Tuning a minibinder against a Flavobacterium YdeI/OmpD-associated protein

The surface this binder covers is mostly helical, with aliphatic and aromatic side chains lying among lysines and glutamates, and some strand and loop filling out the site. It belongs to a Flavobacterium protein annotated as Bacteriocin-protection, YdeI or OmpD-Associated, and the sequence here may be just one domain. The binder has 63 residues and three helices.

Target sequence: MEFETILETFKDHAIGYGPHVKIPEEVYQNMLNISKDKRVICTINQTVRLHSALLQKSGMYFILFNQPLVKKQKWSIGEVLTVHLAPDDSTYGMPISEEFQEVLASDPEGSDWFHQLTPGKQRSLLHVINKIKSSQLKIERSFVILEHLKKQQGKLDYQILNQDIKAFHEKMKF

Starting binder: NEEEEKDEFMVSLAPEEEKEPFRSLYKTLSEYDGREDDVIEGESKLARIRRIYRKARNAYYYN

Backbone model:
Amino acid sequence: MEFETILETFKDHAIGYGPHVKIPEEVYQNMLNISKDKRVICTINQTVRLHSALLQKSGMYFILFNQPLVKKQKWSIGEVLTVHLAPDDSTYGMPISEEFQEVLASDPEGSDWFHQLTPGKQRSLLHVINKIKSSQLKIERSFVILEHLKKQQGKLDYQILNQDIKAFHEKMKF
Amino acid sequence: NEEEEKDEFMVSLAPEEEKEPFRSLYKTLSEYDGREDDVIEGESKLARIRRIYRKARNAYYYN
Repeated sequence: MEFETILETFKDHAIGYGPHVKIPEEVYQNMLNISKDKRVICTINQTVRLHSALLQKSGMYFILFNQPLVKKQKWSIGEVLTVHLAPDDSTYGMPISEEFQEVLASDPEGSDWFHQLTPGKQRSLLHVINKIKSSQLKIERSFVILEHLKKQQGKLDYQILNQDIKAFHEKMKF
Repeated sequence: NEEEEKDEFMVSLAPEEEKEPFRSLYKTLSEYDGREDDVIEGESKLARIRRIYRKARNAYYYN
């Protein structure tokens, strides 16, 4: 589904993050019905392709954009954008690194626990791995995450995960 | 900076009760990311991933 909309920004932190575009209600409802977990592929001006979330607050329907994207594309607040939405058929609704993909394949028990997490928690852990620059650290952190989930019987606990990361690093010093 | 903005973008998508835990987790990462990768010349990317995974598992269970 394709439509034109205007790039806006939230200036009140209570409403949300910054850059966004509004979605016509008819488009939102249609995409909500055919998407998995409110995830869509958002294509802007037929050139920029994003994994995105369908969002709703106070009768407004919208998609958020991160500030670095808006800056890189040199879009201005008030600019008209052509937006195309399609269902996101990807497994997680965001990219998965080759490192994490291989660690999941190597650890069936850990993989089962990871896939029992809510989709949002899966994406949060994917982001943790995706932001790492070092391929070696991606692999090690992927391992530690899956061991954490096994130890915690699928209950993701961020404070304990931070401790597990530190404990693993201490073991690797020698 | 750009990395902090990407983290805050991801936090903005999380349920309210998870936002601060996610911020804490995202900040821990840079503490160790300065290490150079363990690379063997001529090794495929897949072979390297499997080797580093086994090294991590061995260190975790037997070190």

All structures and binding outcomes here are computed, and none has been checked by experiment.

At the start, binder helix 1 lies against target Y17, P68, H127 and K131. Helix 2 runs past target V128, Y158 and N162, the following loop meets target S134 to E140, and helix 3 covers target E102, I139, F143 and F168. Edits are always to the binder, and each candidate is built on and compared with the current lead, initially the starting design.

The first candidate is A56M+A59I, in helix 3, where A56 rests on target F143 and F168 and A59 grazes target K171 and M172. Predicted binding is about the same. M56 adds target E140 and M172, and I59 settles against target F168, K171 and M172. There seems to be room for bulk here but little reward.

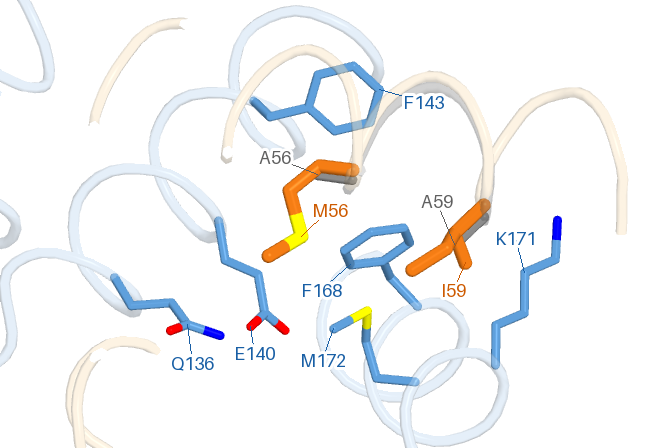
A56M+A59I near target F143, F168, K171 and M172, with old side chains in gray, new ones in orange and target residues in blue. Dashes in these pictures mark polar contacts in a single prediction; the text counts only contacts that most of the models share.

R35I+D38L alters the loop, where R35 forms a salt bridge with target E140 and the D38 backbone hydrogen-bonds to target Q136. The predicted effect is neutral. Both interactions go, but the backbones of binder I35 and D37 bond to target S134 and Q136 respectively, so the loop may compensate by rearranging.

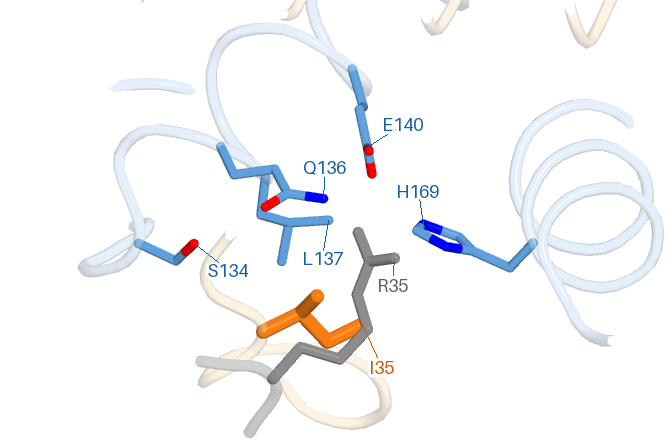
R35I with target S134, Q136, L137 and E140.

In E8D+I52Y, E8 of helix 1 only brushes target Y17, while I52 of helix 3 sits on target Q136 and I139. The pair is expected to enhance affinity and becomes the current lead. D8 has no steady partner, whereas Y52 keeps the isoleucine's contacts and adds target S135. The broader ring is a plausible cause, but helix 2 also gains backbone hydrogen bonds to target R141, and neither edit is tested alone.

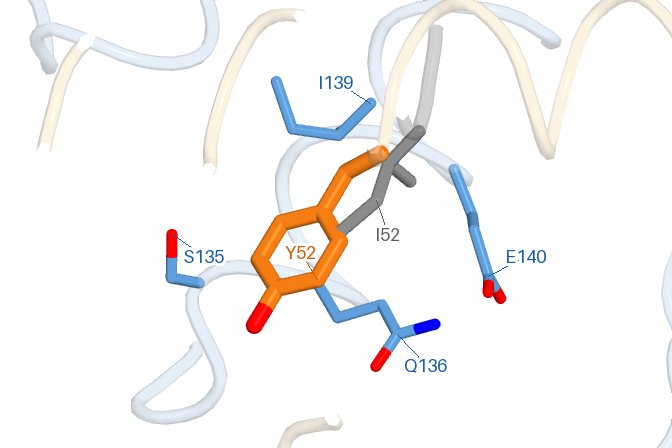
I52Y with target S135, Q136, I139 and E140.

E5M replaces a helix 1 glutamate that now makes only glancing contact with target Q67. The prediction hardly moves. The methionine finds no lasting contact, so its hydrophobic side chain probably has nothing to bury against.

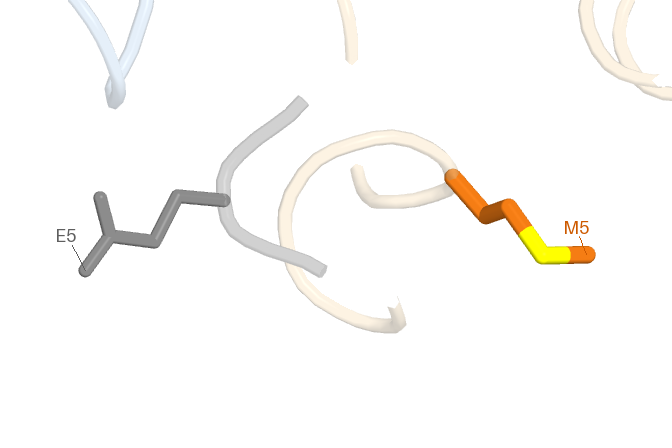
E5M, with the old binder laid onto the new pose and no target residue near enough to draw.

T28G+R35E changes a helix 2 threonine that hydrogen-bonds to target N162 and touches target I165 and K166, along with the arginine paired with target E140. This candidate is a poorer predicted binder. G28 holds no steady contact, E35 only skims target S134, and the pose shifts. Glycine removes packing and tends to destabilize helices, while the charge reversal breaks a salt bridge; this pair alone cannot separate the two.

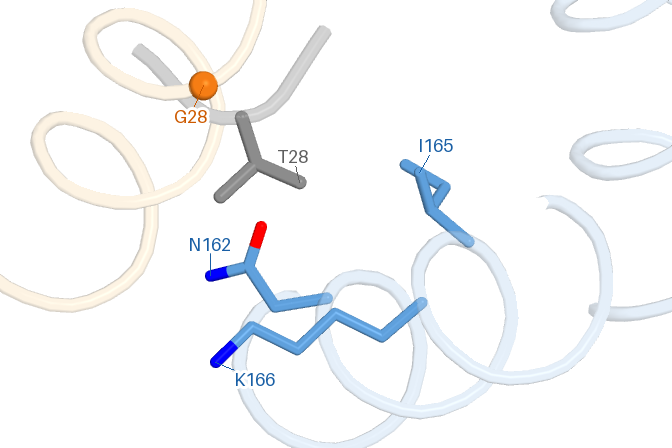
T28G with target N162, I165 and K166.

F22L trims a helix 2 ring that lies against target V128 and Y158. It comes out ahead in the prediction and is carried forward. L22 keeps only target Y158, while binder D8 picks up a hydrogen bond to target H127 and a salt bridge to target K131. Perhaps the smaller hydrophobe lets the neighbouring helix seat better.

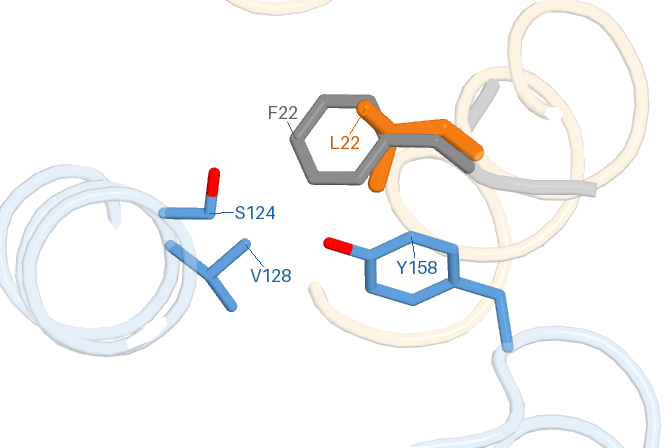
F22L with target S124, V128 and Y158.

D37Q lengthens and neutralizes a loop residue that hydrogen-bonds to target S134 and the backbone of target S135 and Q136. Expected affinity stays level. Glutamine makes the same hydrogen bonds, suggesting that this spot needs a polar partner more than a negative charge.

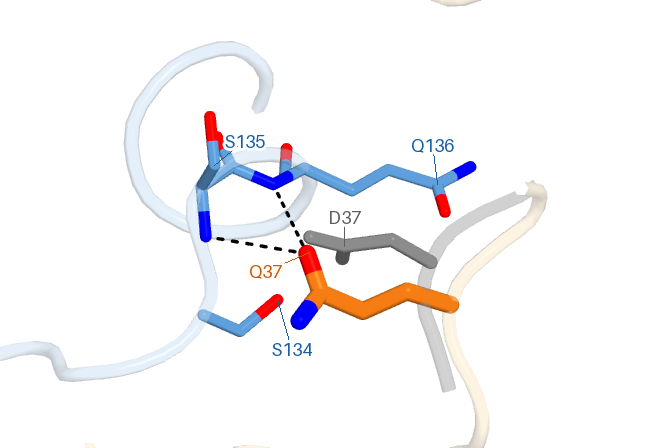
D37Q with target S134, S135 and Q136.

F9Y adds a hydroxyl to the helix 1 ring that contacts target Y17, N66 and H127. The candidate ties with the current lead in the prediction. Tyrosine touches the same residues, and its hydroxyl apparently finds no useful partner.

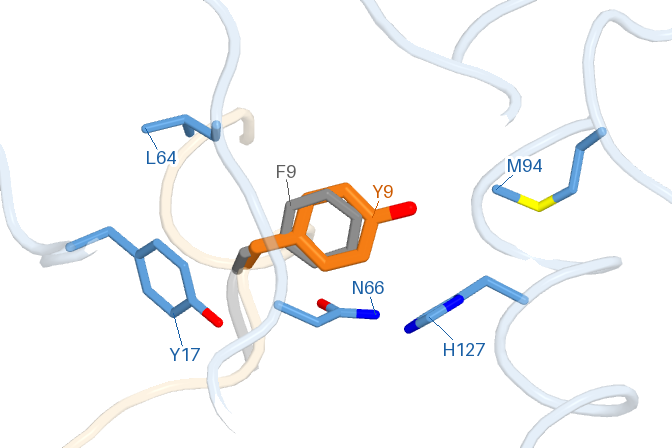
F9Y with target Y17, L64, N66 and H127.

T28R+Y60L edits the threonine bonded to target N162 and a helix 3 tyrosine lying on target F143, E147 and F168. Predicted binding is essentially unchanged. R28 keeps the hydrogen bond and lies along target I165 and K166, and L60 covers the tyrosine's patch while preserving its backbone bond to target K171. Each replacement seems able to do the old job.

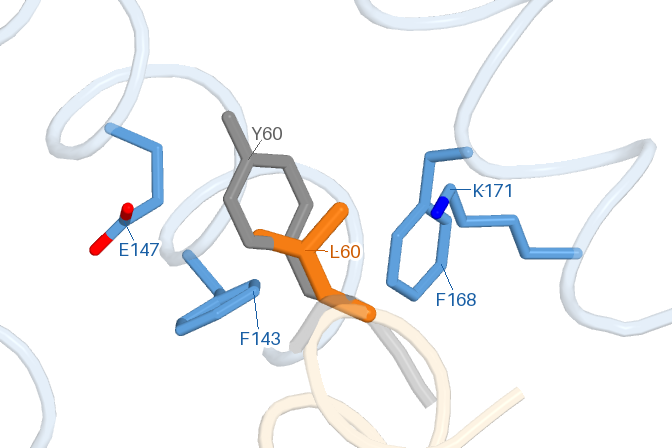
Y60L with target F143, E147, F168 and K171.

R35E on its own reverses the charge facing target E140. The predicted effect is negligible. E35 gives up the salt bridge and hydrogen-bonds to target H169 instead. That points to the glycine as the likelier problem in T28G+R35E, although the current lead has changed in between.

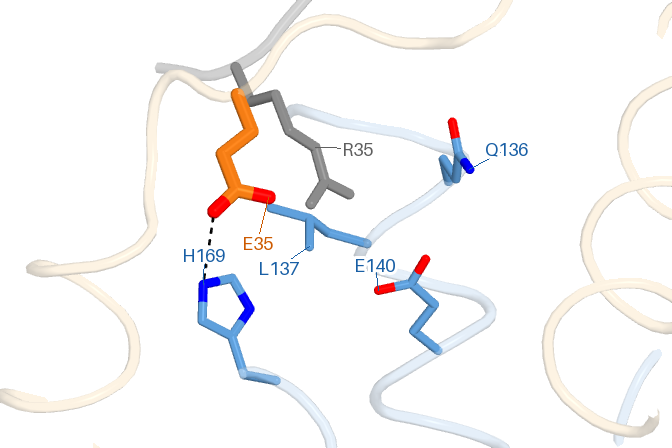
R35E with target E140 and H169.

E18I puts a hydrophobe in place of a helix 2 glutamate leaning on target Y158. Modelled binding neither rises nor falls appreciably. Isoleucine leans on the same ring, perhaps offering little beyond what the glutamate's methylene groups already supply.

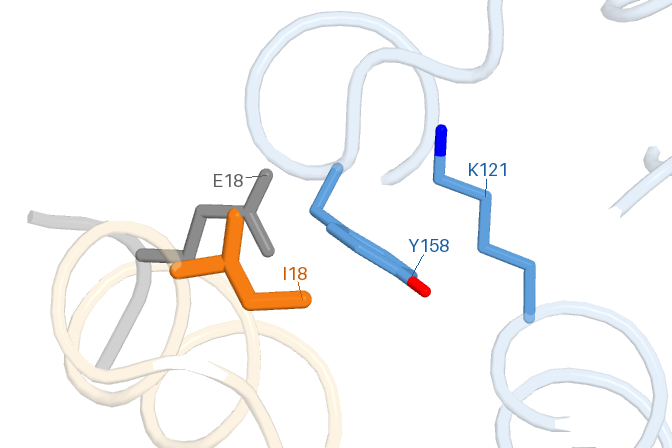
E18I with target K121 and Y158.

L29D swaps an acid for the helix 2 leucine that nestles against target V128 and R141. The edit is predicted to impair binding. D29 forms a salt bridge with target R141 and touches target I132, but leaves V128, and binder D8 loses its hold on target H127 and K131. The new ion pair probably cannot repay the lost hydrophobic packing and the cost of stripping water from a carboxylate.

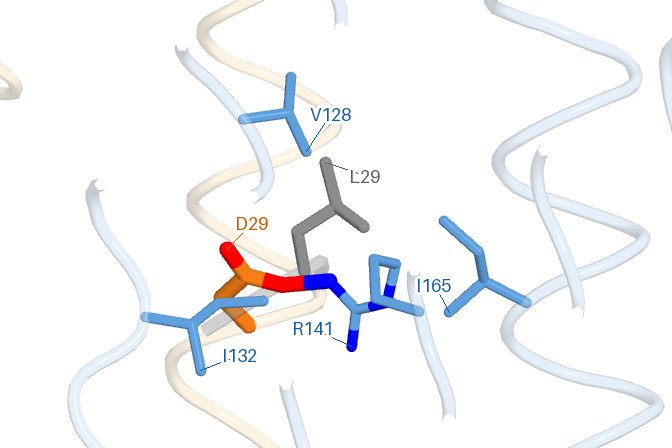
L29D with target V128, I132, R141 and I165.

One helical turn earlier, L25R replaces a leucine seated on target L161 and N162. The predicted effect is strongly negative. R25 turns to target S124 and Y158, the pose shifts, and helix 1 loses contacts with target N66, S124 and K131. A long, charged side chain seems not to fit the leucine's space without displacing the binder.

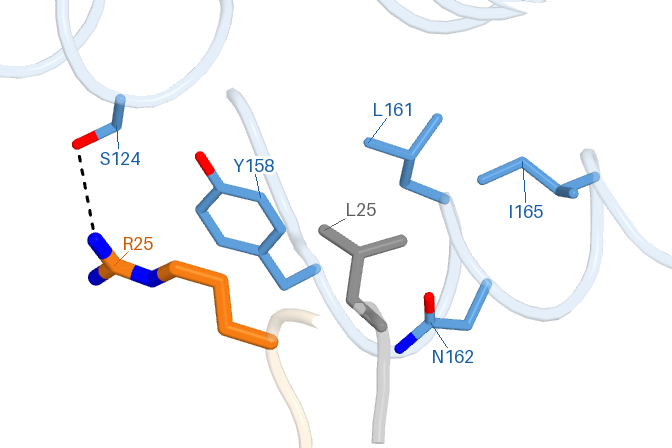
L25R with target S124, Y158, L161 and N162.

E31R reverses the charge of a helix 2 residue with no steady target contact. Predicted affinity is much as before. R31 ends up near the like charge of target K166, but solvent may screen the repulsion.

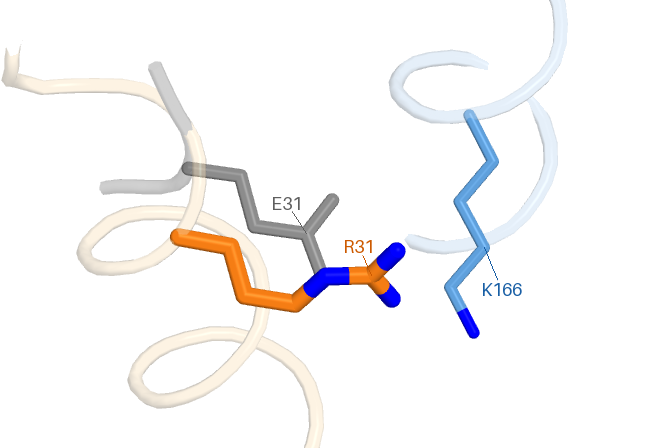
E31R with target K166.

F9M exchanges the ring on target Y17, N66 and H127 for a flexible side chain. The prediction again shows no real difference. M9 contacts target Y17 and L64. Taken with F9Y, this suggests that various sizeable, mostly nonpolar groups will serve here.

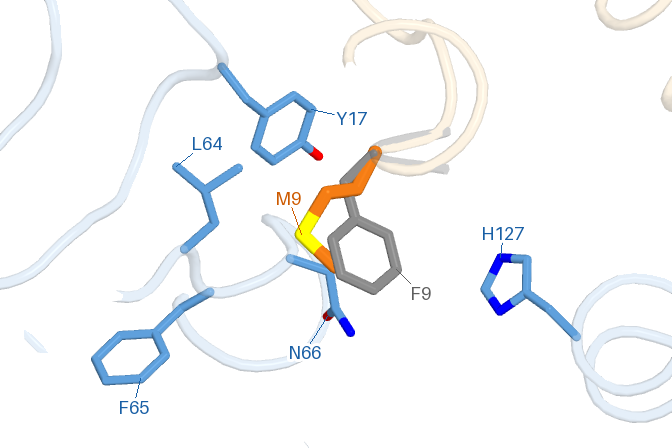
F9M with target Y17, L64, N66 and H127.

E4Y+Y60L combines an edit at a helix 1 glutamate lacking any steady contact with one at the tyrosine on target F143, E147 and F168. The result is a comparable predicted binder. L60 behaves as before, and Y4 reaches target H13, G16 and Y17, hydrogen-bonding to the backbone there. The contacts do not explain why these additions bring no gain.

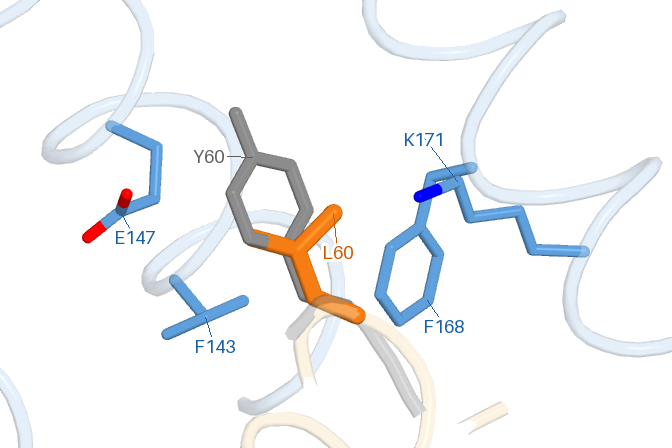
Y60L beside target F143, E147, F168 and K171.

Y32L changes the end of helix 2, where the tyrosine rests on target H169. It is predicted to improve binding and joins the current lead. L32 keeps that contact and adds target K166, while binder E3 takes over from D8 in pairing with target K131. Leucine may fit better between the histidine and the aliphatic stem of K166, and it also favors a helix.

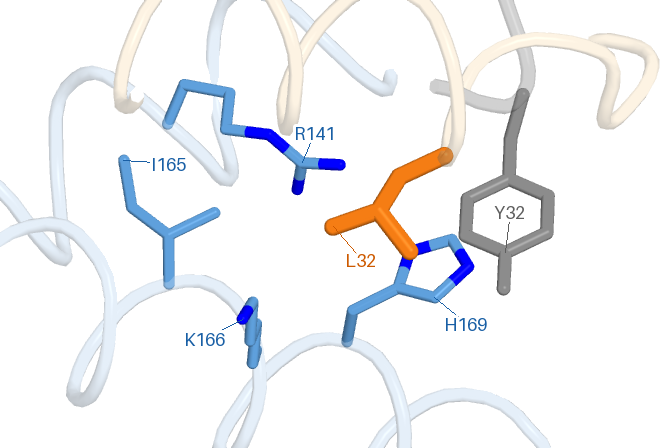
Y32L with target I165, K166 and H169.

D7T removes a helix 1 carboxylate that hydrogen-bonds to target H127 and forms a salt bridge with target K131. This is expected to reduce affinity. T7 scarcely reaches the lysine, and binder K6 comes off target P68. A neutral, branched side chain presumably cannot replace those polar links.

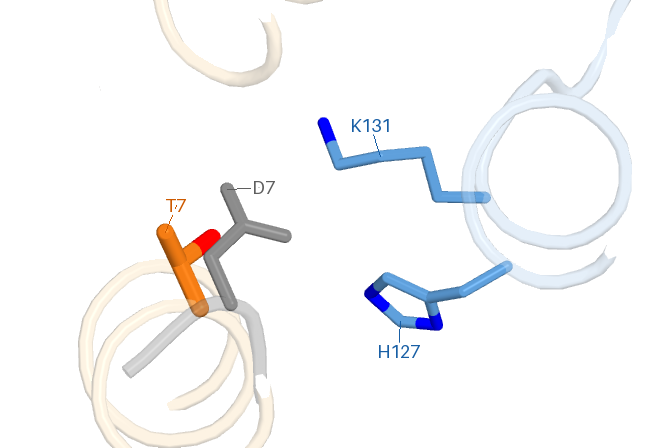
D7T with target H127 and K131.

E2P+L25Y alters the start of helix 1, where E2 touches target P68, and the leucine on target L161 and N162. The candidate comes out far behind in the prediction. P2 retains its contact, and Y25 spreads onto target L125, V128, Y158 and I165, yet binder E3 loses target K131 and binder E18 loses target Y158. Given L25R, an oversized residue at position 25 is the likelier cause, though the proline may contribute.

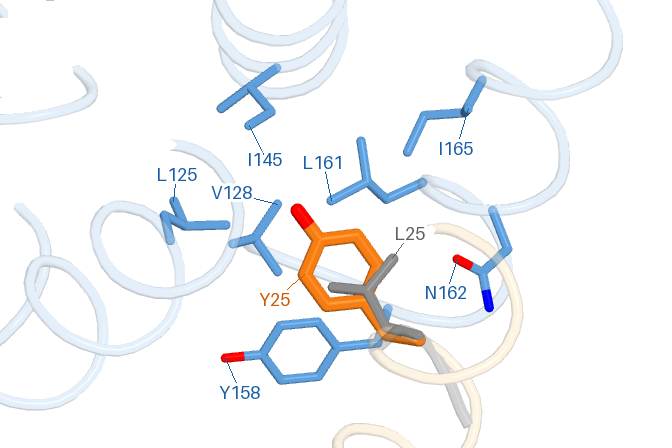
L25Y with target L125, V128, Y158, L161, N162 and I165.

The best design overall carries E8D+F22L+Y32L+I52Y. It is a far better predicted binder than the start, and its interface is modelled with confidence.

Final binder: NEEEEKDDFMVSLAPEEEKEPLRSLYKTLSELDGREDDVIEGESKLARIRRYYRKARNAYYYN

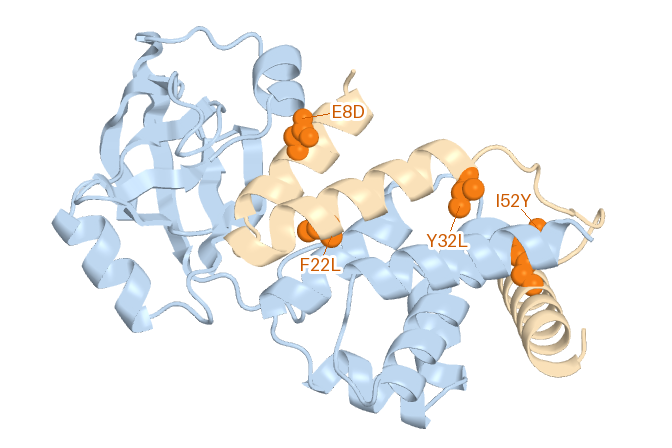
The final complex, with the target in pale blue, the binder in pale orange and side chains that differ from the start as orange spheres.

For this target, the predictions favor medium-sized aliphatic side chains along binder helix 2. Leucines at 22, 25, 29 and 32 follow the track formed by target V128, Y158, L161, I165 and H169, and at 22 and 32 leucine is preferred to the original aromatics. Binder position 28 appears to need a side chain that packs and hydrogen-bonds to target N162, and position 7 does better with aspartate than threonine opposite target H127 and K131.

Elsewhere, the favored design has a hydrogen-bonding residue at binder position 37 against target S134 to Q136, and nonpolar surface on helix 3 over target I139, F143 and F168. Tyrosine at binder position 52 is supported only together with E8D. Binder positions 5, 9, 18, 31, 35 and 60 tolerate the replacements tried, and extra contacts at the edges do not by themselves raise predicted affinity. The things to avoid are an acid at 29, probably glycine at 28, and above all a bulky or charged residue at 25.